# Reading the interface between a minibinder and TrmJ

TrmJ is a bacterial enzyme, here from Pseudomonadota, that methylates the ribose 2'-O of cytidine or uridine in tRNA. The site considered here is made largely of loops, with neighboring stretches of helix and strand, and it faces a helical minibinder of 77 residues.

The target sequence: MHIAIILVETQMGENIGASARCMKNFGISDLRIVNPRDGWPNPKAENMSVGAIDIIQNAKLFGCIKSAIADLEYVYAATAAPRDMNKEYVLSKDLPDELKTKNKVGIMFGRENSGLNNEEISQAHKIVTIDTVKNFSSLNIAHSVAVIAYDIFQSHNQIRDDLASKQQLAENIELQYFYDHLFEALEGKNFFRMQEKKILMSQKIRNIFGRIDNLSKSELQILRGIITVLTKDKPNHPVK

The starting binder: MRLDLSDPEERNAVRLAAQEEMAELLGIDLQELIKLGFRYYRKTGGSEPYQRILLRHPDLSPADRRAAAEEIRRIAA

Each candidate adds a few script-chosen swaps to the best design so far. All structures and binding effects here are computed, and nothing has been measured. Residues of TrmJ are marked as the target's; all others belong to the binder.

## Around the target's W40 and P41

The first candidate is R15A/Q19F/Q51G. R15 rests against target G39, Q19 hydrogen-bonds to the backbone of target W40, and Q51 grazes target P41. Against the starting design, these swaps are predicted to make a far poorer binder. No reliable bound arrangement emerges. Phenylalanine cannot replace glutamine's hydrogen bond, and glycine may loosen helix 3, though neither effect is isolated.

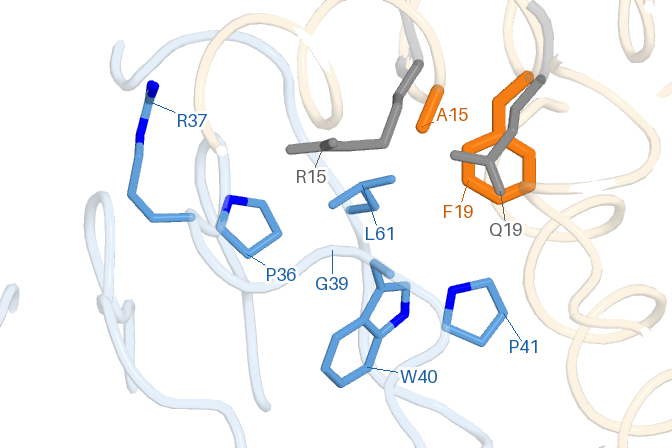
Q19F and R15A near target G39, W40 and P41, with old side chains in gray, new ones in orange and target residues in blue. Only one of the repeated predictions is pictured each time, with dashes for its possible hydrogen bonds; the text counts only contacts that most of the models share.

Q19E/Y50L changes the same glutamine along with Y50, which lies against target P41. Carrying this pair, the binder is expected to bind much more weakly than the start. Its position on the target becomes uncertain. Charged glutamate cannot donate a hydrogen bond to a backbone carbonyl, and leucine lacks the flat aromatic face that suits a proline ring, so both may contribute.

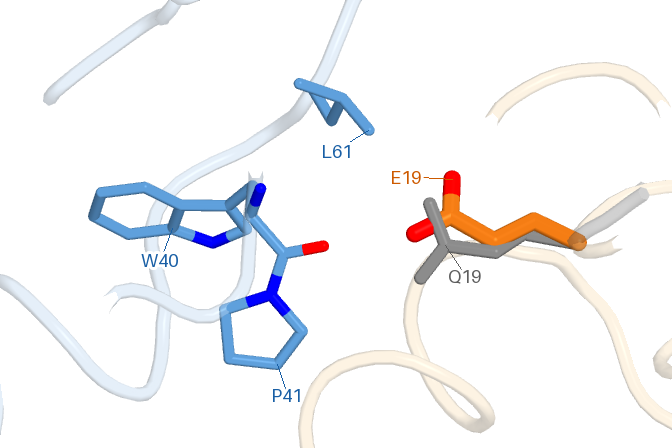
Q19E beside target W40, P41 and L61.

## Along the target's P43 and E46

In Y41E/S47V, the original tyrosine covers target N42 and P43, and the loop serine also meets target P43. The prediction classes this candidate as strongly affinity-reducing. There is no trustworthy complex to inspect, but trading a broad ring for a short, charged side chain plausibly costs nonpolar contact.

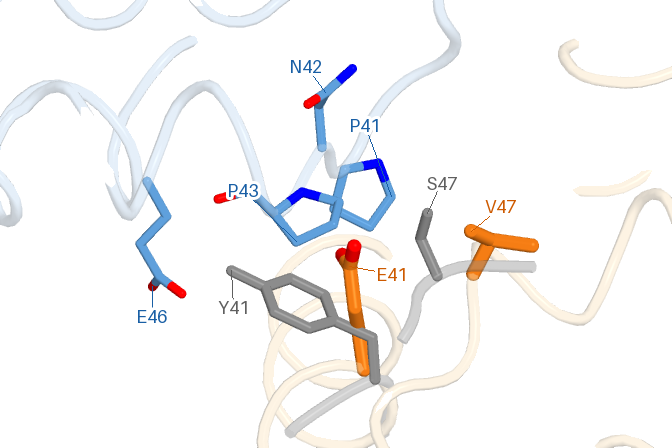
Y41E and S47V, overlaid on the earlier design's pose, near target P41, N42, P43 and E46.

Next comes N12T/G37R/R42M. N12 lightly brushes target N35, P36 and R37, G37 just reaches target P41, and R42 forms a salt bridge with target E46. Compared with the start, the trio is predicted to leave a much weaker binder. It finds no dependable placement. Methionine gives up the charge pairing, and arginine may be too bulky for a glycine's space.

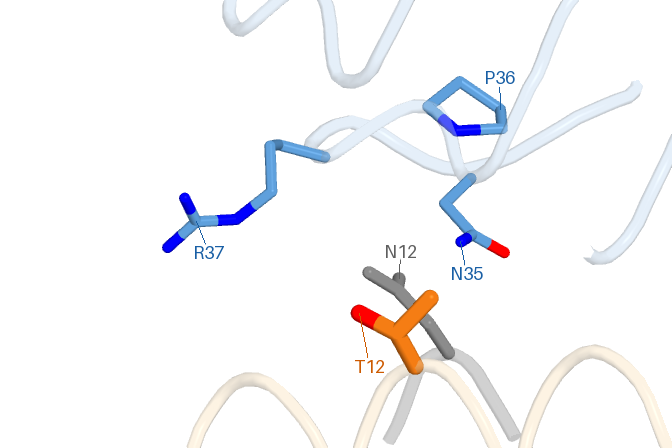
N12T, superimposed on the earlier design's pose, beside target N35, P36 and R37.

R42L/Y50P/Q51H also alters the partner of target E46, plus the two helix 3 residues next to target P41. With these swaps, modelled binding is severely impaired. The contacts cannot be read with confidence. Leucine cannot form the salt bridge, and proline may distort the helix as well as removing an aromatic ring.

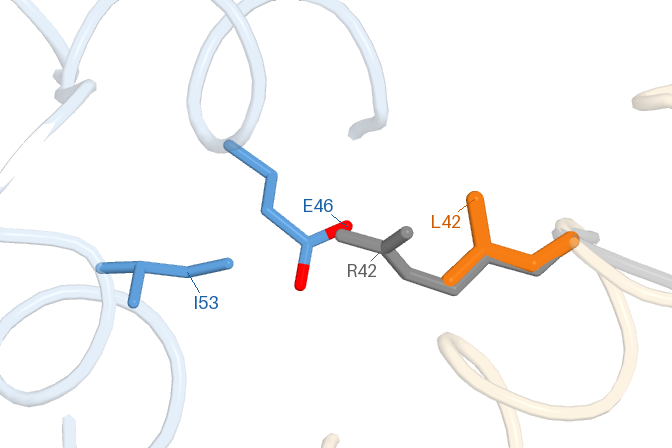
R42L, placed on the earlier design's pose, with target E46 and I53.

R15M/R42D replaces two arginines, one against target G39 and one paired with target E46. The computed verdict is a large loss of affinity. No convincing complex forms. Aspartate would put a negative charge near the target's glutamate, probably turning attraction into repulsion.

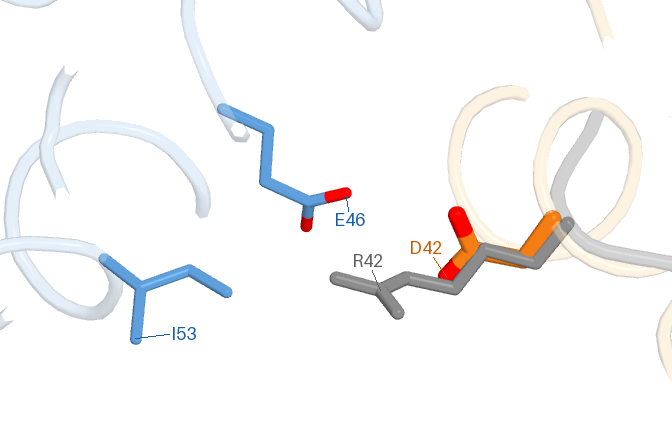
R42D, laid over the earlier design's pose, with target E46 and I53.

## Helix 2 and the target's N58

Q31N/F38T changes a glutamine that hydrogen-bonds to the backbone of target N58 and a phenylalanine nestled among target W40, P41, N42, E46 and I56. Against the start, the pair is predicted to give a far poorer binder. The binding mode is left unresolved. Threonine is probably too small to fill the ring's place, and asparagine may fall short of the backbone.

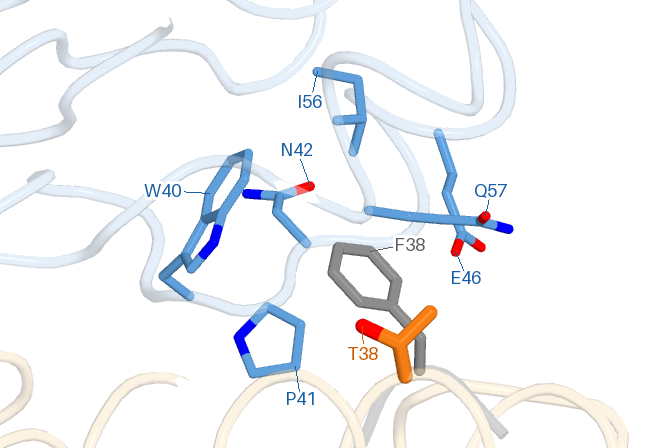
F38T among target W40, P41, N42, E46 and I56.

In K35A/S47E/Y50W, the lysine starts out hydrogen-bonded to target N58, while the serine and tyrosine sit against target P43 and P41, respectively. Carrying all three swaps, the binder is greatly impaired in predicted binding. Again it has no reliable placement. Alanine cannot make the side-chain hydrogen bond, and tryptophan, though aromatic, may not fit where tyrosine does.

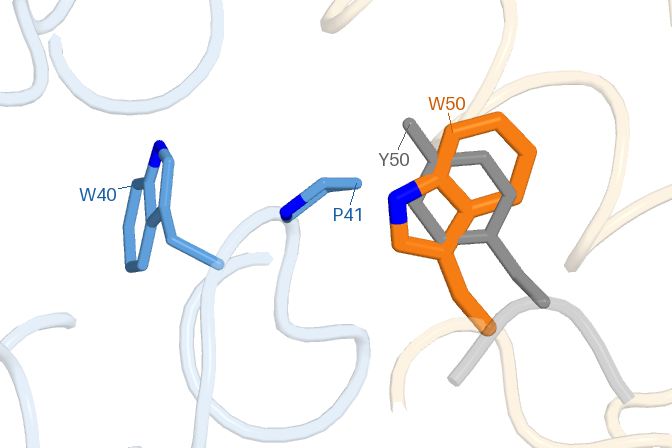
Y50W next to target W40 and P41.

K35R/T44V revisits the lysine at target N58 and changes T44, which has no lasting contact with the target. The prediction classes this candidate as affinity-enhancing, and it becomes the best design so far. R35 keeps the hydrogen bond to target N58, and new ones appear from N12 to target N35 and from Q31 to the backbone of target Q57. Arginine's longer reach may let the binder settle differently, or valine may act indirectly; their shares cannot be separated.

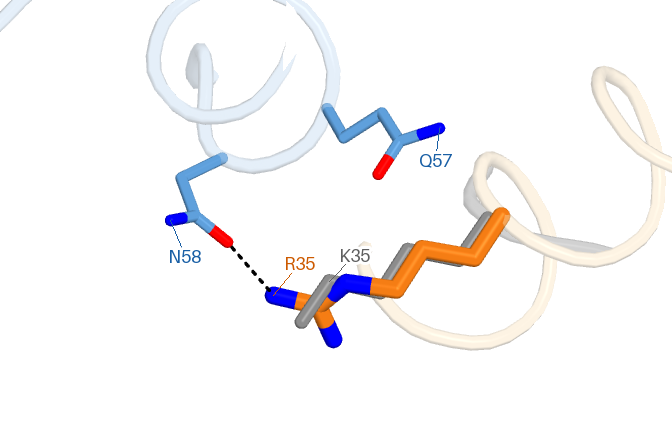
K35R beside target Q57 and N58.

On that background comes L16W/Q31H/Y41R. L16 touches target L61, and Q31 bonds to the backbone of target Q57 and A59. Y41 now hydrogen-bonds to the backbone of target P41 while covering target P41 through P43. Against the best design so far, the swaps are predicted to leave a much poorer binder. No clear docking arrangement survives. Tryptophan may crowd the target's leucine, while histidine and arginine may fail to match the shapes they replace.

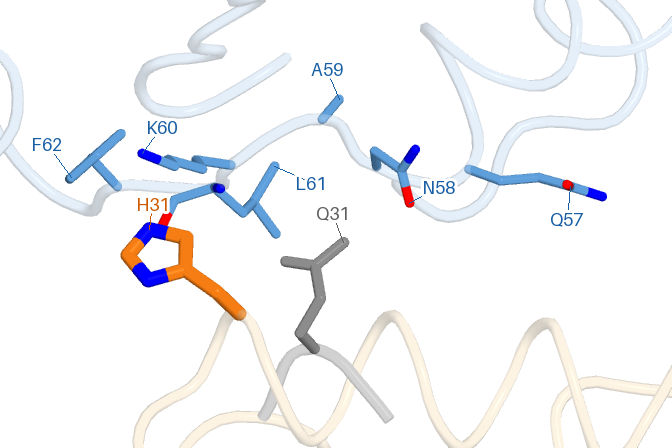
Q31H near target Q57, N58 and A59.

## From the target's E9 to its W40

E9R/S47A/P49E starts from a binder glutamate, E9, that lies near the target's own E9. S47 leans on target P43, and P49 makes no persistent contact. Carrying these swaps, the binder improves in predicted binding, so all three are kept alongside K35R/T44V.

R9 now forms a salt bridge with target E9, although it also approaches the positive target R111. A47 only skims target P43. Q51 gains a hydrogen bond to the backbone of target P41 as Y41 loses its own, and F38 picks up contact with target N42. Turning repulsion into attraction is an appealing explanation, but the other two swaps may matter too.

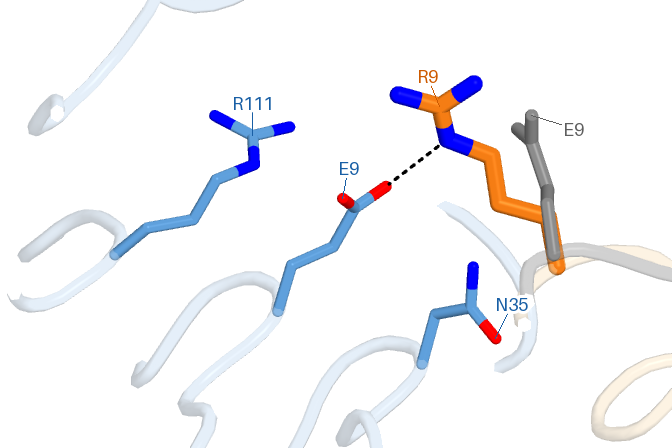
E9R with target E9, N35 and R111.

F38M/Y50I exchanges two rings: F38, set between target W40, P41, N42, E46 and I56, and Y50, on target P41. This candidate is computed to be strongly affinity-reducing. The binder no longer has a well-defined position. Both replacements are hydrophobic, which suggests that greasiness alone is not enough at one or both sites.

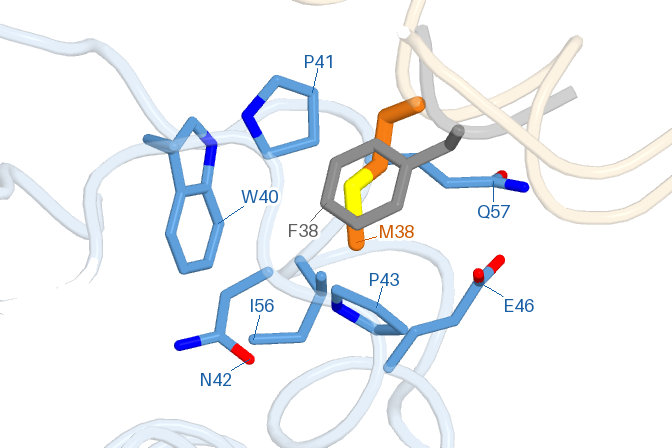
F38M surrounded by target W40, P41, N42, E46 and I56.

R9K/Q51V changes the arginine paired with target E9 and the glutamine bonded to the backbone of target P41. Against the best design so far, it is predicted to make a poorer binder. K9 hardly reaches target E9, and V51 has no stable contact. Q31 loses its bonds to target Q57 and A59, and F38 loses target N42, while P8 gains contact with target R37 and R15 bonds to the backbone of target D38. Lysine keeps the charge but may lack the reach, and valine's side chain cannot hydrogen-bond.

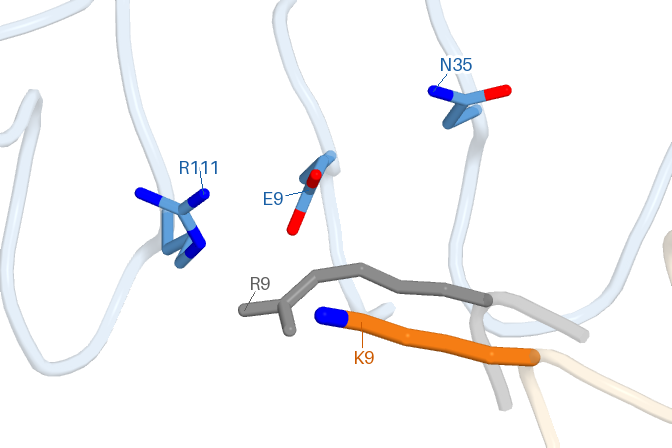
R9K with target E9, N35 and R111.

## The target's prolines and L61

In L30I/Y41H, the leucine has only a glancing contact with target L61, and the tyrosine spans target P41 and P43. With this pair, the binder is expected to bind less well than the best design so far. H41 still meets both prolines, but I30 has no regular contact, and Q31 loses its bond to target Q57. The smaller, more polar ring may cover the prolines less well, or isoleucine may shift neighboring Q31.

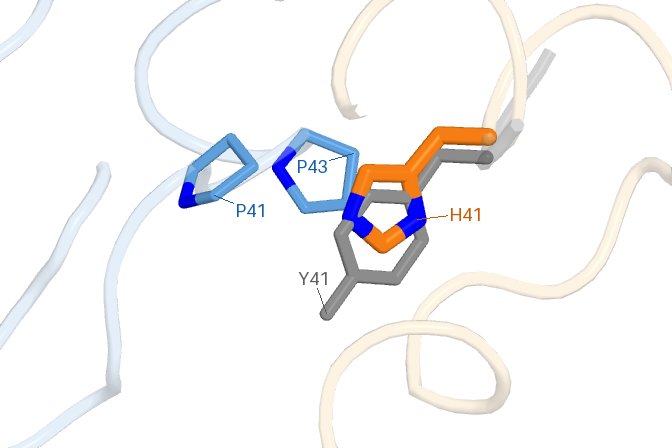
Y41H against target P41 and P43.

I34L/Y50K alters an isoleucine touching target W40, P41 and L61, together with the tyrosine on target P41. The prediction classes it as affinity-reducing. L34 keeps the same partners, whereas K50 makes no lasting contact. The backbone bonds from Q31 to target Q57 and from Q51 to target P41 also disappear. The missing ring seems the likelier cause, though leucine's different branching could contribute.

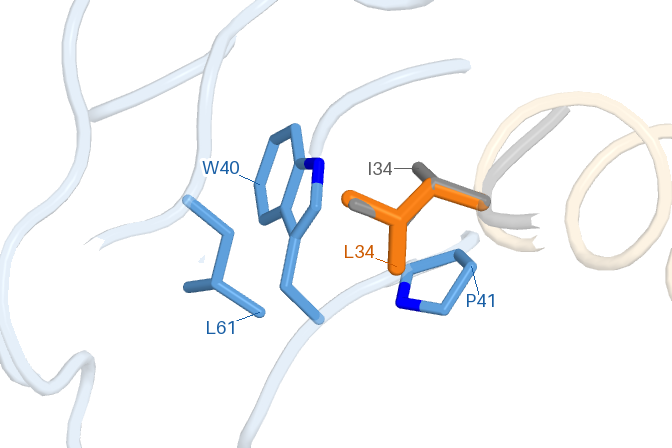
I34L among target W40, P41 and L61.

L16V/Y41A shortens the leucine on target L61 and the tyrosine across target P41 and P43. Against the best design so far, these swaps are predicted to leave a far poorer binder. V16 still touches target L61, but A41 no longer engages the target, which points to the uncovered prolines as the probable cost.

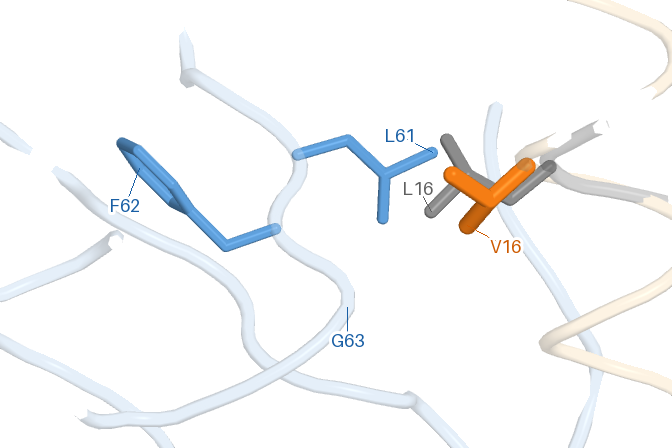
L16V near target L61, F62 and G63.

## What this surface asks of a binder

The best design overall carries E9R/K35R/T44V/S47A/P49E. It is predicted to bind far better than the start, and its interface is modelled with confidence.

Its sequence: MRLDLSDPRERNAVRLAAQEEMAELLGIDLQELIRLGFRYYRKVGGAEEYQRILLRHPDLSPADRRAAAEEIRRIAA

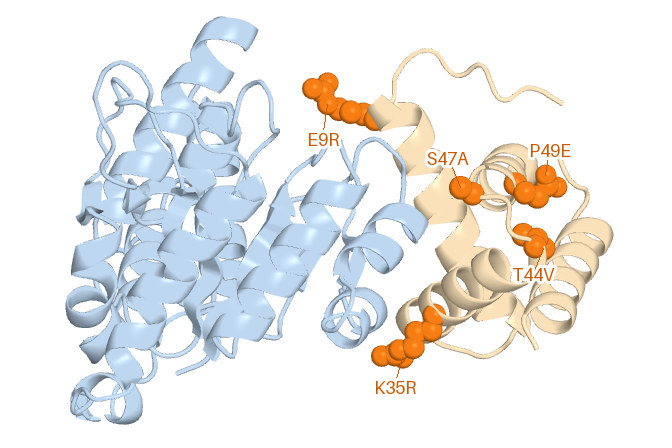
The whole final complex, with the target in pale blue, the binder in pale orange and side chains that differ from the start as orange spheres.

Because every candidate combines swaps, the lessons for single positions are inferences. The predictions favor a nonpolar center over the target's W40, P41, P43 and L61. Aromatic F38, Y41 and Y50 cover the proline-rich stretch, while aliphatic L16 and I34 meet target L61.

Around that center, they favor polar side chains with the reach to make hydrogen bonds. Q19, Q31 and Q51 engage the target's backbone, N12 meets target N35 and the backbone of target P36, and R35 meets target N58. Arginines at positions 9 and 42 pair with target E9 and E46.

The predictions argue against placing negative charge opposite those glutamates, giving up the glutamines' backbone bonds, or removing the central rings. Even similar-looking replacements deserve caution: every candidate that changes F38, Y41, R42 or Y50 is predicted to bind less well.